# Tuning an antibody against RcsF

Our target was RcsF, a protein from Pseudidiomarina sediminum. The site combined a short helix, the loop after it and neighbouring strands. Every structure and binding outcome here was computed, and none was measured in an assay.

Target: MRLWLAALVALGSLAGCATVPESIPAGELERASQVEFIQPYELSRTDVSFTHLGTVYGASCQSPLASEKASQQVAMIRLKLATLEQQGNRVVFKRCEQNGEGSCSSGWRCEGEAYQMNPLR

Starting antibody Fv: VH: EVQLQQSGPELVKPGASVKMSCKASGYTSTLYVVNWVKQSHGKSLEWIGRIIPILDDIFYNQKFKGKATLTVDKSSRTAHMELRSLTSADSALYFCVRLDKSRKRAKIYWGQGTTVTVSS VL: DILLTQSPAILSVSPGERVSFSCRASQSIKKYLHWYQQRTNGSPRLVIKYASRLESGIPSRFSGSGSGTDFTLSINSVESEDIADYYCQQDKNELRTFGGGTKLEIK

Co-folded model of the target and the binder:
């Protein structure tokens, strides 16, 4: 079980999108864009293969030192980053829950199932 | 290669329930989808729903919500469909359809079908 | 729901003739259309996937074409073993739907 450590991420500059969360650096947003959320029914495609890589999590946690609130959107972006770390390019979203576990004054935890999707010849 | 064996024919009275099975044998994957399809008297095919066991995710065609219940016993590689409150309209041939996915393959397998006859 | 309309209901042809099966969707399904063959007392068998891709083990006399709303399955020289019902099926979204089928008969 990986950590729910809140990373205080200083956003130096946000590239391009008005909806970009302030706590995610632009370079990490670009890396997260390599991963797409897919719906469960897309696992039924026969023109692609899927390799299941396991359950992944993304979190956003407002620590006592941070002025920014925990954000579900940030947790979902981190879910994509966790997928990328597993060499995945697709993730099936399961759920997001608010939690107050650990040192978080507020928190979001999102769960998904990571996949590597490749074309079939 | 995967083979699907469905349970045998059912002759049942109106109002009863029936639970049919679909057992997979041979080399199977942990990533799979089981669909169920109804074939009414000689022709029309209707998709009932599907279950994706690795996600614990079930989706029903609205027409079959409350009529059908889909489950899977992962250890025995057996999918089940229960039909409740049977009427003559439920008399049909029911197929399980398994999509098995691996790193190099995505293959669809059809069971032989289970005939349900609802009569008084 | 995406409605698939197959026509005609019955095709009667002589052995060796070319035959075409039509399937029309009520809205665009891009390439997400598949063709199944079902012989008497048999289970459906996938013939063409994603409009035009021949399934492994299916004879090359079968071909498929189309995209969007209009799709065609063709057999360029019909053989007696091709006597069957043929169904189109779409899976663009979660809810799968089937066409009503076309019966192929040999004169």
């Amino acid at each position: 079980m990986r950590l729910w450590l809140a990373a205080l991420v200083a956003l130096g500059s946000l590239a391009g999108c008005a909806t970009v969360p302030e706590s995610i650096p632009a370079g990490e947003l670009e890396r997260a864009s390599q991963v797409e959320f897919i719906q469960p029914y897309e696992l039924s495609r026969t023109d692609v293969s899927f390799t299941h890589l396991g359950t992944v999590y993304g979190a956003s946690c407002q620590s006592p030192l941070a002025s920014e609130k925990a954000s579900q959107q940030v947790a979902m972006i981190r879910l994509k980053l966790a997928t990328l770390e597993q060499q995945g390019n697709r993730v099936v979203f399961k759920r997001c829950e608010q939690n107050g576990e650990g040192s978080c004054s507020s928190g979001w935890r999102c769960e998904g199932e990571a996949y590597q999707m490749n074309p079939l010849r | 290669e995967v083979q699907l064996q469905q349970s045998g024919p059912e002759l049942v009275k109106p109002g009863a329930s029936v639970k049919m099975s679909c057992k997979a044998s041979g080399y199977t994957s942990t990533l799979y989808v089981v669909n169920w399809v109804k074939q009414s008297h000689g022709k029309s095919l209707e998709w009932i729903g599907r279950i994706i066991p690795i996600l614990d995710d079930i989706f029903y065609n609205q027409k079959f919500k409350g009529k059908a219940t889909l489950t899977v016993d992962k250890s025995s590689r057996t999918a089940h469909m229960e039909l409740r409150s049977l009427t003559s309209a439920d008399s049909a041939l029911y197929f399980c359809v398994r999509l098995d996915k691996s790193r190099k393959r995505a293959k669809i397998y059809w069971g032989q079908g289970t005939t349900v006859t609802v009569s008084s | 729901d995406i409605l698939l309309t197959q026509s005609p209901a019955i095709l009667s042809v002589s052995p060796g003739e070319r035959v075409s099966f039509s399937c029309r969707a009520s809205q665009s399904i891009k390439k997400y259309l598949h063709w199944y063959q079902q012989r008497t007392n048999g289970s459906p068998r996938l013939v063409i996937k994603y409009a035009s891709r021949l399934e492994s083990g299916i004879p090359s006399r079968f071909s498929g074409s189309g995209s969007g709303t209009d799709f065609t399955l063709s057999i360029n020289s019909v053989e007696s073993e091709d006597i069957a019902d043929y169904y189109c099926q779409q899976d663009k979204n979660e809810l799968r739907t089937f066409g009503g089928g076309t019966k192929l008969e040999i004169k």

HC and LC mark the antibody's heavy and light chains, and residues with neither label belong to the target. Numbering is sequential along each chain.

## 1. HC Leu99Ile

After HC Leu99Ile, in CDR-H3, the binder was predicted to hold the target more tightly than the starting design did. Leucine had rested against target Ser44 and Thr46, while isoleucine kept only Ser44. The contacts alone did not explain the gain, but we had a new running best.

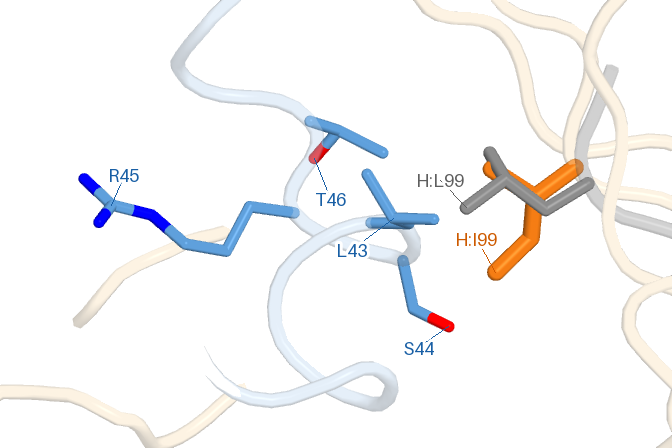
HC Leu99Ile beside target Ser44 and Thr46, with the old side chain gray, the new one orange and target residues blue. Only one of the repeated predictions is pictured each time, with dashes for its possible hydrogen bonds; a bond that most other predictions lack is treated as absent in the text.

## 2. HC Arg103His/Ile108Thr

Here HC Arg103His/Ile108Thr, both in CDR-H3, kept predicted binding steady. Histidine retained the hydrogen bond from its backbone to target Ser49 and added packing against Thr51, while the smaller threonine nearly let go of Thr46. Perhaps gain and loss cancelled. We kept neither mutation.

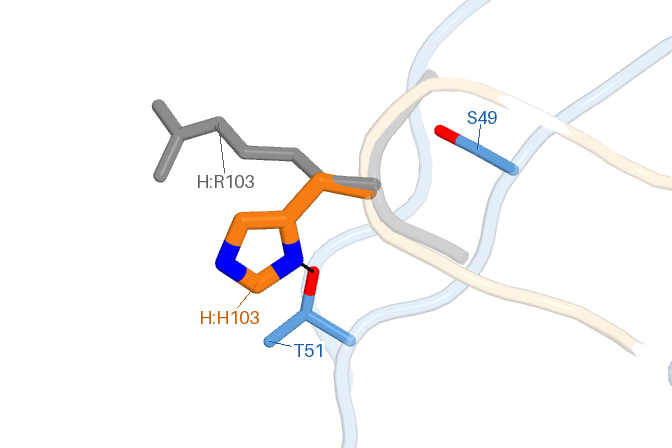
HC Arg103His with target Ser49 and Thr51.

## 3. HC Lys104His

Modelled binding with HC Lys104His held level. This CDR-H3 lysine had only grazed target Leu120, and histidine merely brushed Leu120 and Ser49. Neither engaged the target much in this setting, and the running best stood.

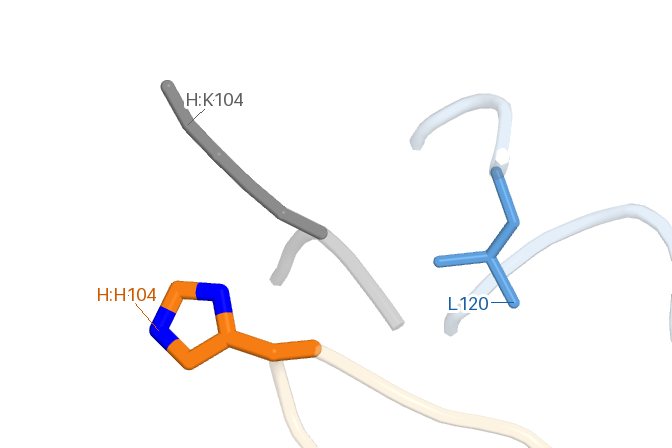
HC Lys104His near target Leu120.

## 4. HC Ile52Leu/Leu55Ile

After HC Ile52Leu/Leu55Ile, the predicted grip was far looser than that of the running best. Both original CDR-H2 residues had lain against target Pro40 and Leu43, with HC Leu55 also reaching Val92 and Glu113. The variant could not be placed reliably and was dropped. Since both mutations preserved hydrophobicity, branching probably mattered at one position or both.

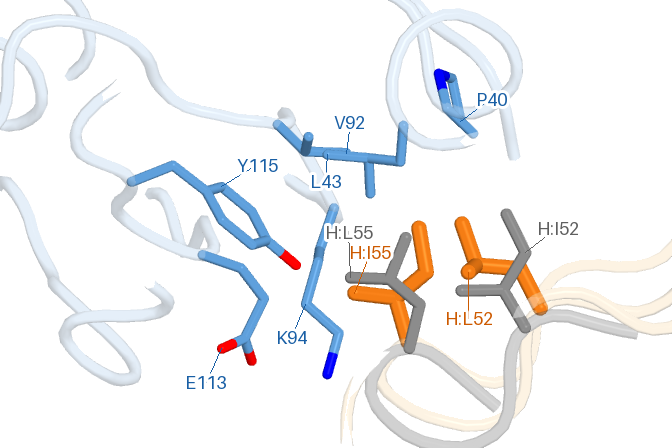
HC Ile52Leu/Leu55Ile among target Pro40, Leu43, Val92 and Glu113.

## 5. HC Leu55Arg/Lys101Arg

Here HC Leu55Arg/Lys101Arg sharply lowered computed binding and was discarded. HC Leu55 had occupied a largely nonpolar patch, while HC Lys101, in CDR-H3, had hydrogen-bonded to the backbone of target Arg45 and Val48. Bulky, charged arginine might have disrupted either site, but we had no trustworthy structure to inspect.

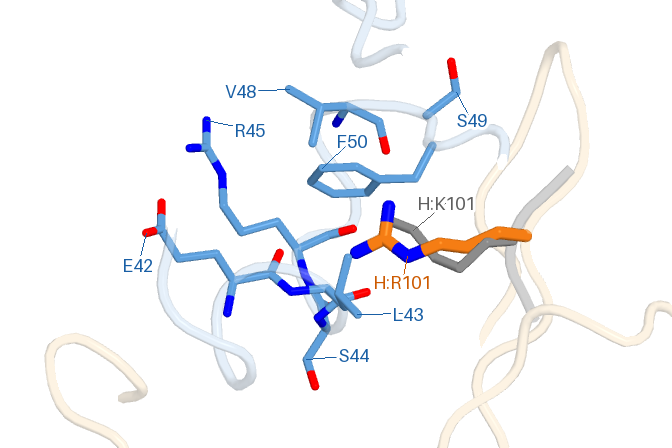
HC Lys101Arg laid onto the earlier design's pose, near target Leu43, Arg45, Val48 and Phe50.

## 6. HC Lys101His

Predicted binding with HC Lys101His improved, giving a new running best. Histidine traded lysine's hydrogen bonds for one to the backbone of target Leu43 and stayed against Phe50. Elsewhere, HC Val33 gained contact with Leu43, and HC Arg103 lost its bond to Ser49. A compact ring that can both pack and hydrogen-bond may have suited this spot, where an aromatic side chain lay beside accessible backbone.

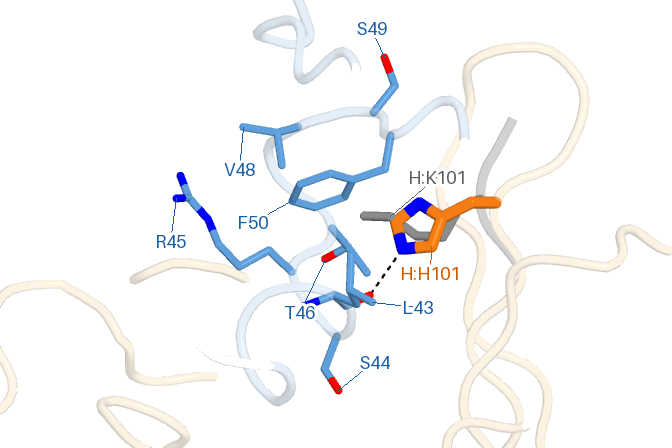
HC Lys101His with target Leu43, Arg45, Val48 and Phe50.

## 7. HC Ile99Arg

After HC Ile99Arg, the binder was expected to hold on far more loosely than the running best. Isoleucine had sat against target Ser44, and the arginine variant gave no dependable pose. There was plausibly too little room for a long, charged side chain, and isoleucine stayed.

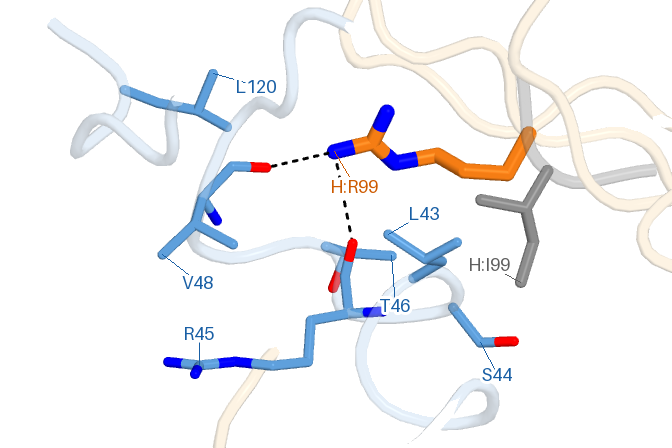
HC Ile99Arg near target Ser44, Arg45 and Thr46.

## 8. HC Lys104His/LC Lys92Arg

Here HC Lys104His/LC Lys92Arg raised predicted binding, and both mutations entered the running best. Where lysine had only skimmed the surface, HC His104 lay against target Asn118 and Arg121 and hydrogen-bonded to the backbone of Pro119. Its own backbone bonded to Ser49 and to the backbone of Arg121. HC His101 also gained packing against Ser49 and a bond to the backbone of Arg45. LC position 92, in CDR-L3, still just grazed Tyr41.

Recall that HC Lys104His had made little difference in design 3. The arrival of HC His101 may have let it engage, or LC Arg92 may have helped. This design could not separate those explanations.

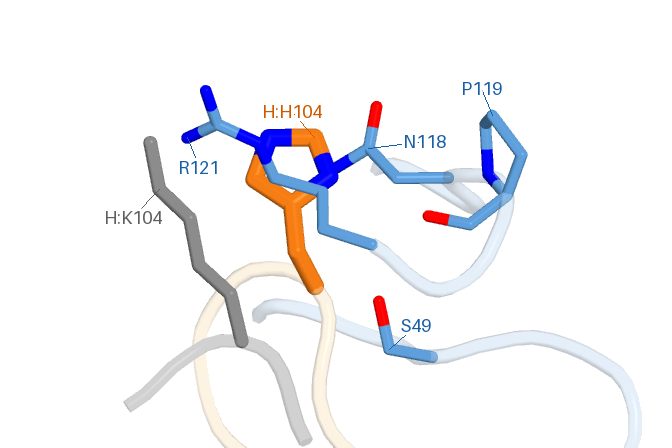
HC Lys104His with target Ser49, Asn118, Pro119 and Arg121.

## 9. HC Asp57Asn/LC Arg92His

Computed binding with HC Asp57Asn/LC Arg92His held, so the running best stayed. In CDR-H2, asparagine met target Pro40 as aspartate had, suggesting that the charge was dispensable. LC His92 remained at the fringe of Tyr41, and the backbone of HC Leu55 lost a hydrogen bond to Lys94 without evident cost.

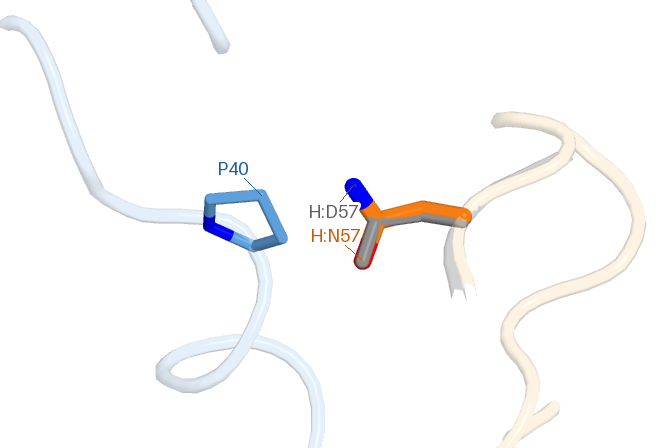
HC Asp57Asn beside target Pro40.

## 10. HC Ile99Leu

After the reversion HC Ile99Leu, the modelled hold was looser than that of the running best. Leucine kept target Ser44 and regained Thr46, which HC Ile108 now also met. However, HC His104 lost its Ser49 bond and Asn118 packing, and HC Leu31 lost Thr51. Leucine may have shifted how the antibody sat. We kept isoleucine, now favored in two backgrounds.

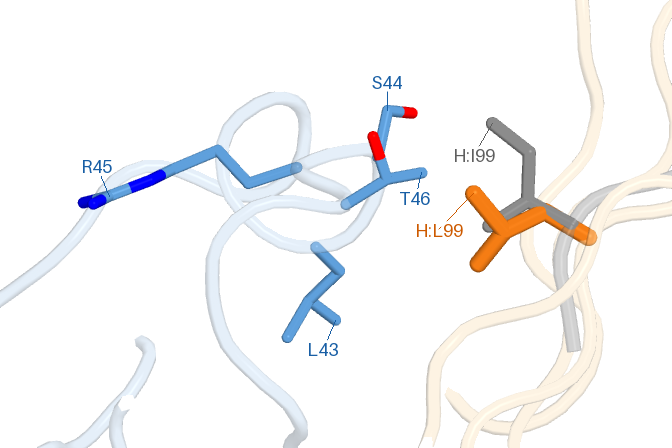
HC Ile99Leu beside target Ser44 and Thr46.

## 11. LC Tyr50Lys

Here LC Tyr50Lys, in CDR-L2, lowered predicted binding. Tyrosine had covered target Thr46 and Asp47 and hydrogen-bonded to the Thr46 backbone. Lysine formed a salt bridge with Asp47, but gave up Thr46 and brought its positive charge close to Arg45. Elsewhere, HC Ile99 reached Thr46, LC Arg53 bonded to the Asp47 backbone, and HC Leu55 lost its Lys94 bond. Repulsion and lost contacts apparently outweighed the gains, and tyrosine stayed.

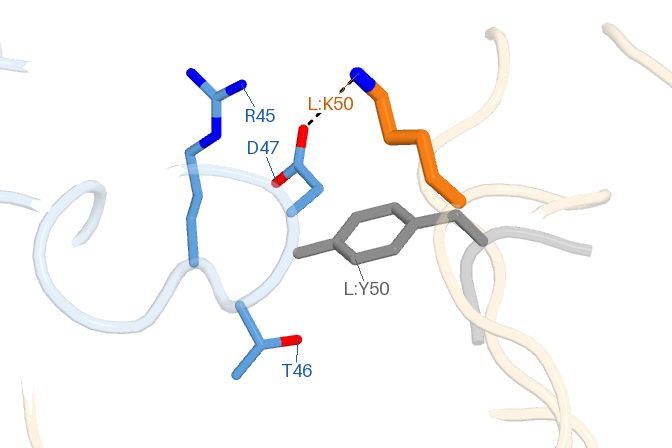
LC Tyr50Lys with target Arg45, Thr46 and Asp47.

## 12. HC Ala106Asp/LC Glu94Met

Predicted binding with HC Ala106Asp/LC Glu94Met worsened greatly, and the pair was dropped. HC Ala106, in CDR-H3, had nestled against target Thr46, and LC Glu94, in CDR-L3, against Tyr41. No reliable complex emerged. Aspartate might have crowded the loop or repelled Asp47, but methionine could also have been responsible.

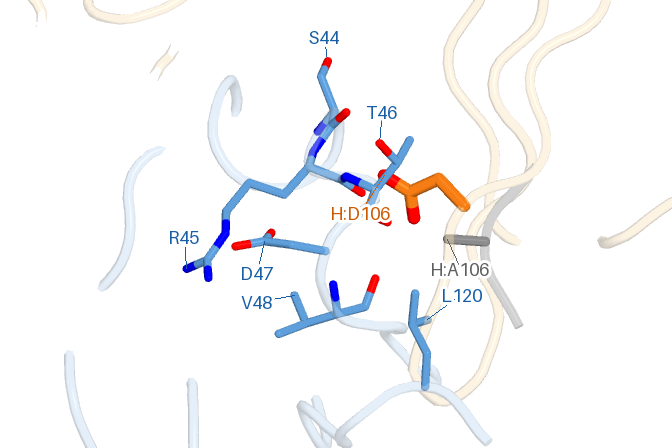
HC Ala106Asp laid onto the earlier design's pose, near target Arg45, Thr46 and Asp47.

## 13. HC His104Tyr

After HC His104Tyr, the binder was predicted to hold on about as tightly as the running best. Tyrosine preserved the contacts with target Ser49, Asn118 and Arg121 but lost the Pro119 hydrogen bond, which therefore seemed dispensable. Histidine remained.

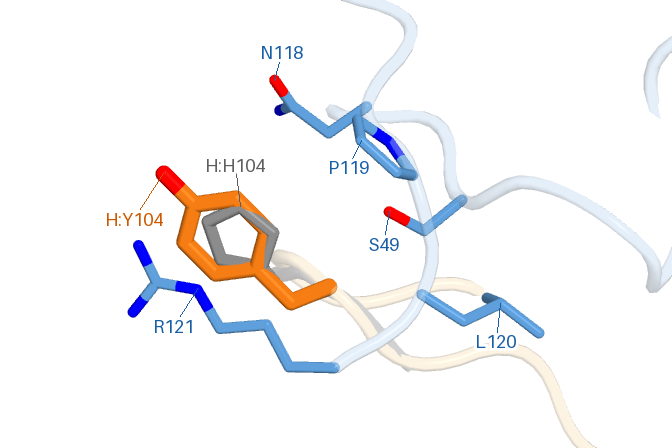
HC His104Tyr with target Ser49, Asn118, Pro119 and Arg121.

## 14. LC Arg92Leu

Here LC Arg92Leu kept computed binding steady and was not carried forward. Like arginine, leucine scarcely reached target Tyr41, although neighbouring LC Asn93 gained a hydrogen bond to it. This peripheral position appeared to tolerate quite different chemistries.

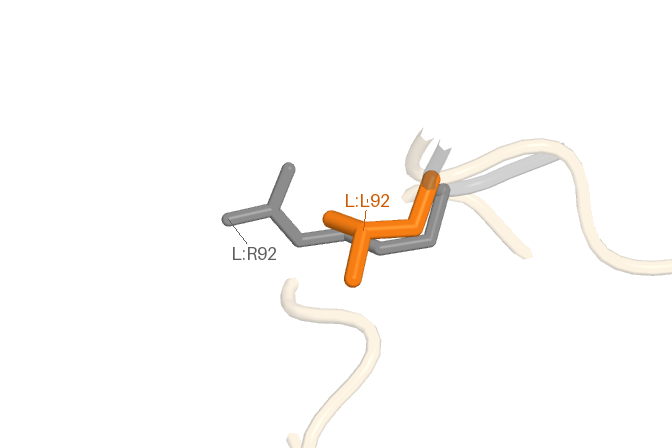
LC Arg92Leu, with no target residue close enough to draw.

## What the predictions favored

The overall best was design 8, carrying HC Leu99Ile/Lys101His/Lys104His and LC Lys92Arg. Its predicted binding was far better than at the start, and its interface was modelled with confidence.

Final design: VH: EVQLQQSGPELVKPGASVKMSCKASGYTSTLYVVNWVKQSHGKSLEWIGRIIPILDDIFYNQKFKGKATLTVDKSSRTAHMELRSLTSADSALYFCVRIDHSRHRAKIYWGQGTTVTVSS VL: DILLTQSPAILSVSPGERVSFSCRASQSIKKYLHWYQQRTNGSPRLVIKYASRLESGIPSRFSGSGSGTDFTLSINSVESEDIADYYCQQDRNELRTFGGGTKLEIK

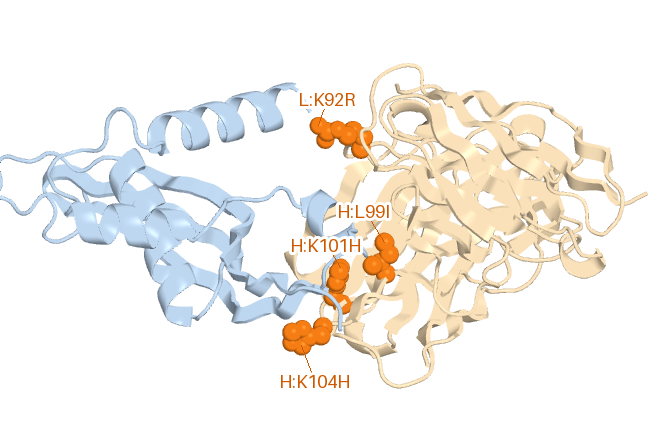
The final complex, with the target pale blue, the binder pale orange and side chains that differ from the start as orange spheres.

So what did this target want? In CDR-H3, the predictions favored beta-branched isoleucine at HC 99 against target Ser44, and histidine at HC 101, bonding to backbone beside Phe50. With those in place, a histidine or tyrosine ring at HC 104 could engage the target's C-terminal tail, although its benefit was never isolated. Around that core, they favored keeping hydrophobic HC Ile52 and HC Leu55 on the Pro40 patch, and aromatic, hydrogen-bonding LC Tyr50 on the Thr46 loop. HC 57 and LC 92 looked more forgiving.

The predictions argued against arginine at HC 99 and lysine at LC 50, even with a salt bridge on offer. Less certainly, because the mutations came in pairs, they also warned against reshaping the CDR-H2 hydrophobic residues and against arginine at HC 55 or HC 101, aspartate at HC 106 and methionine at LC 94.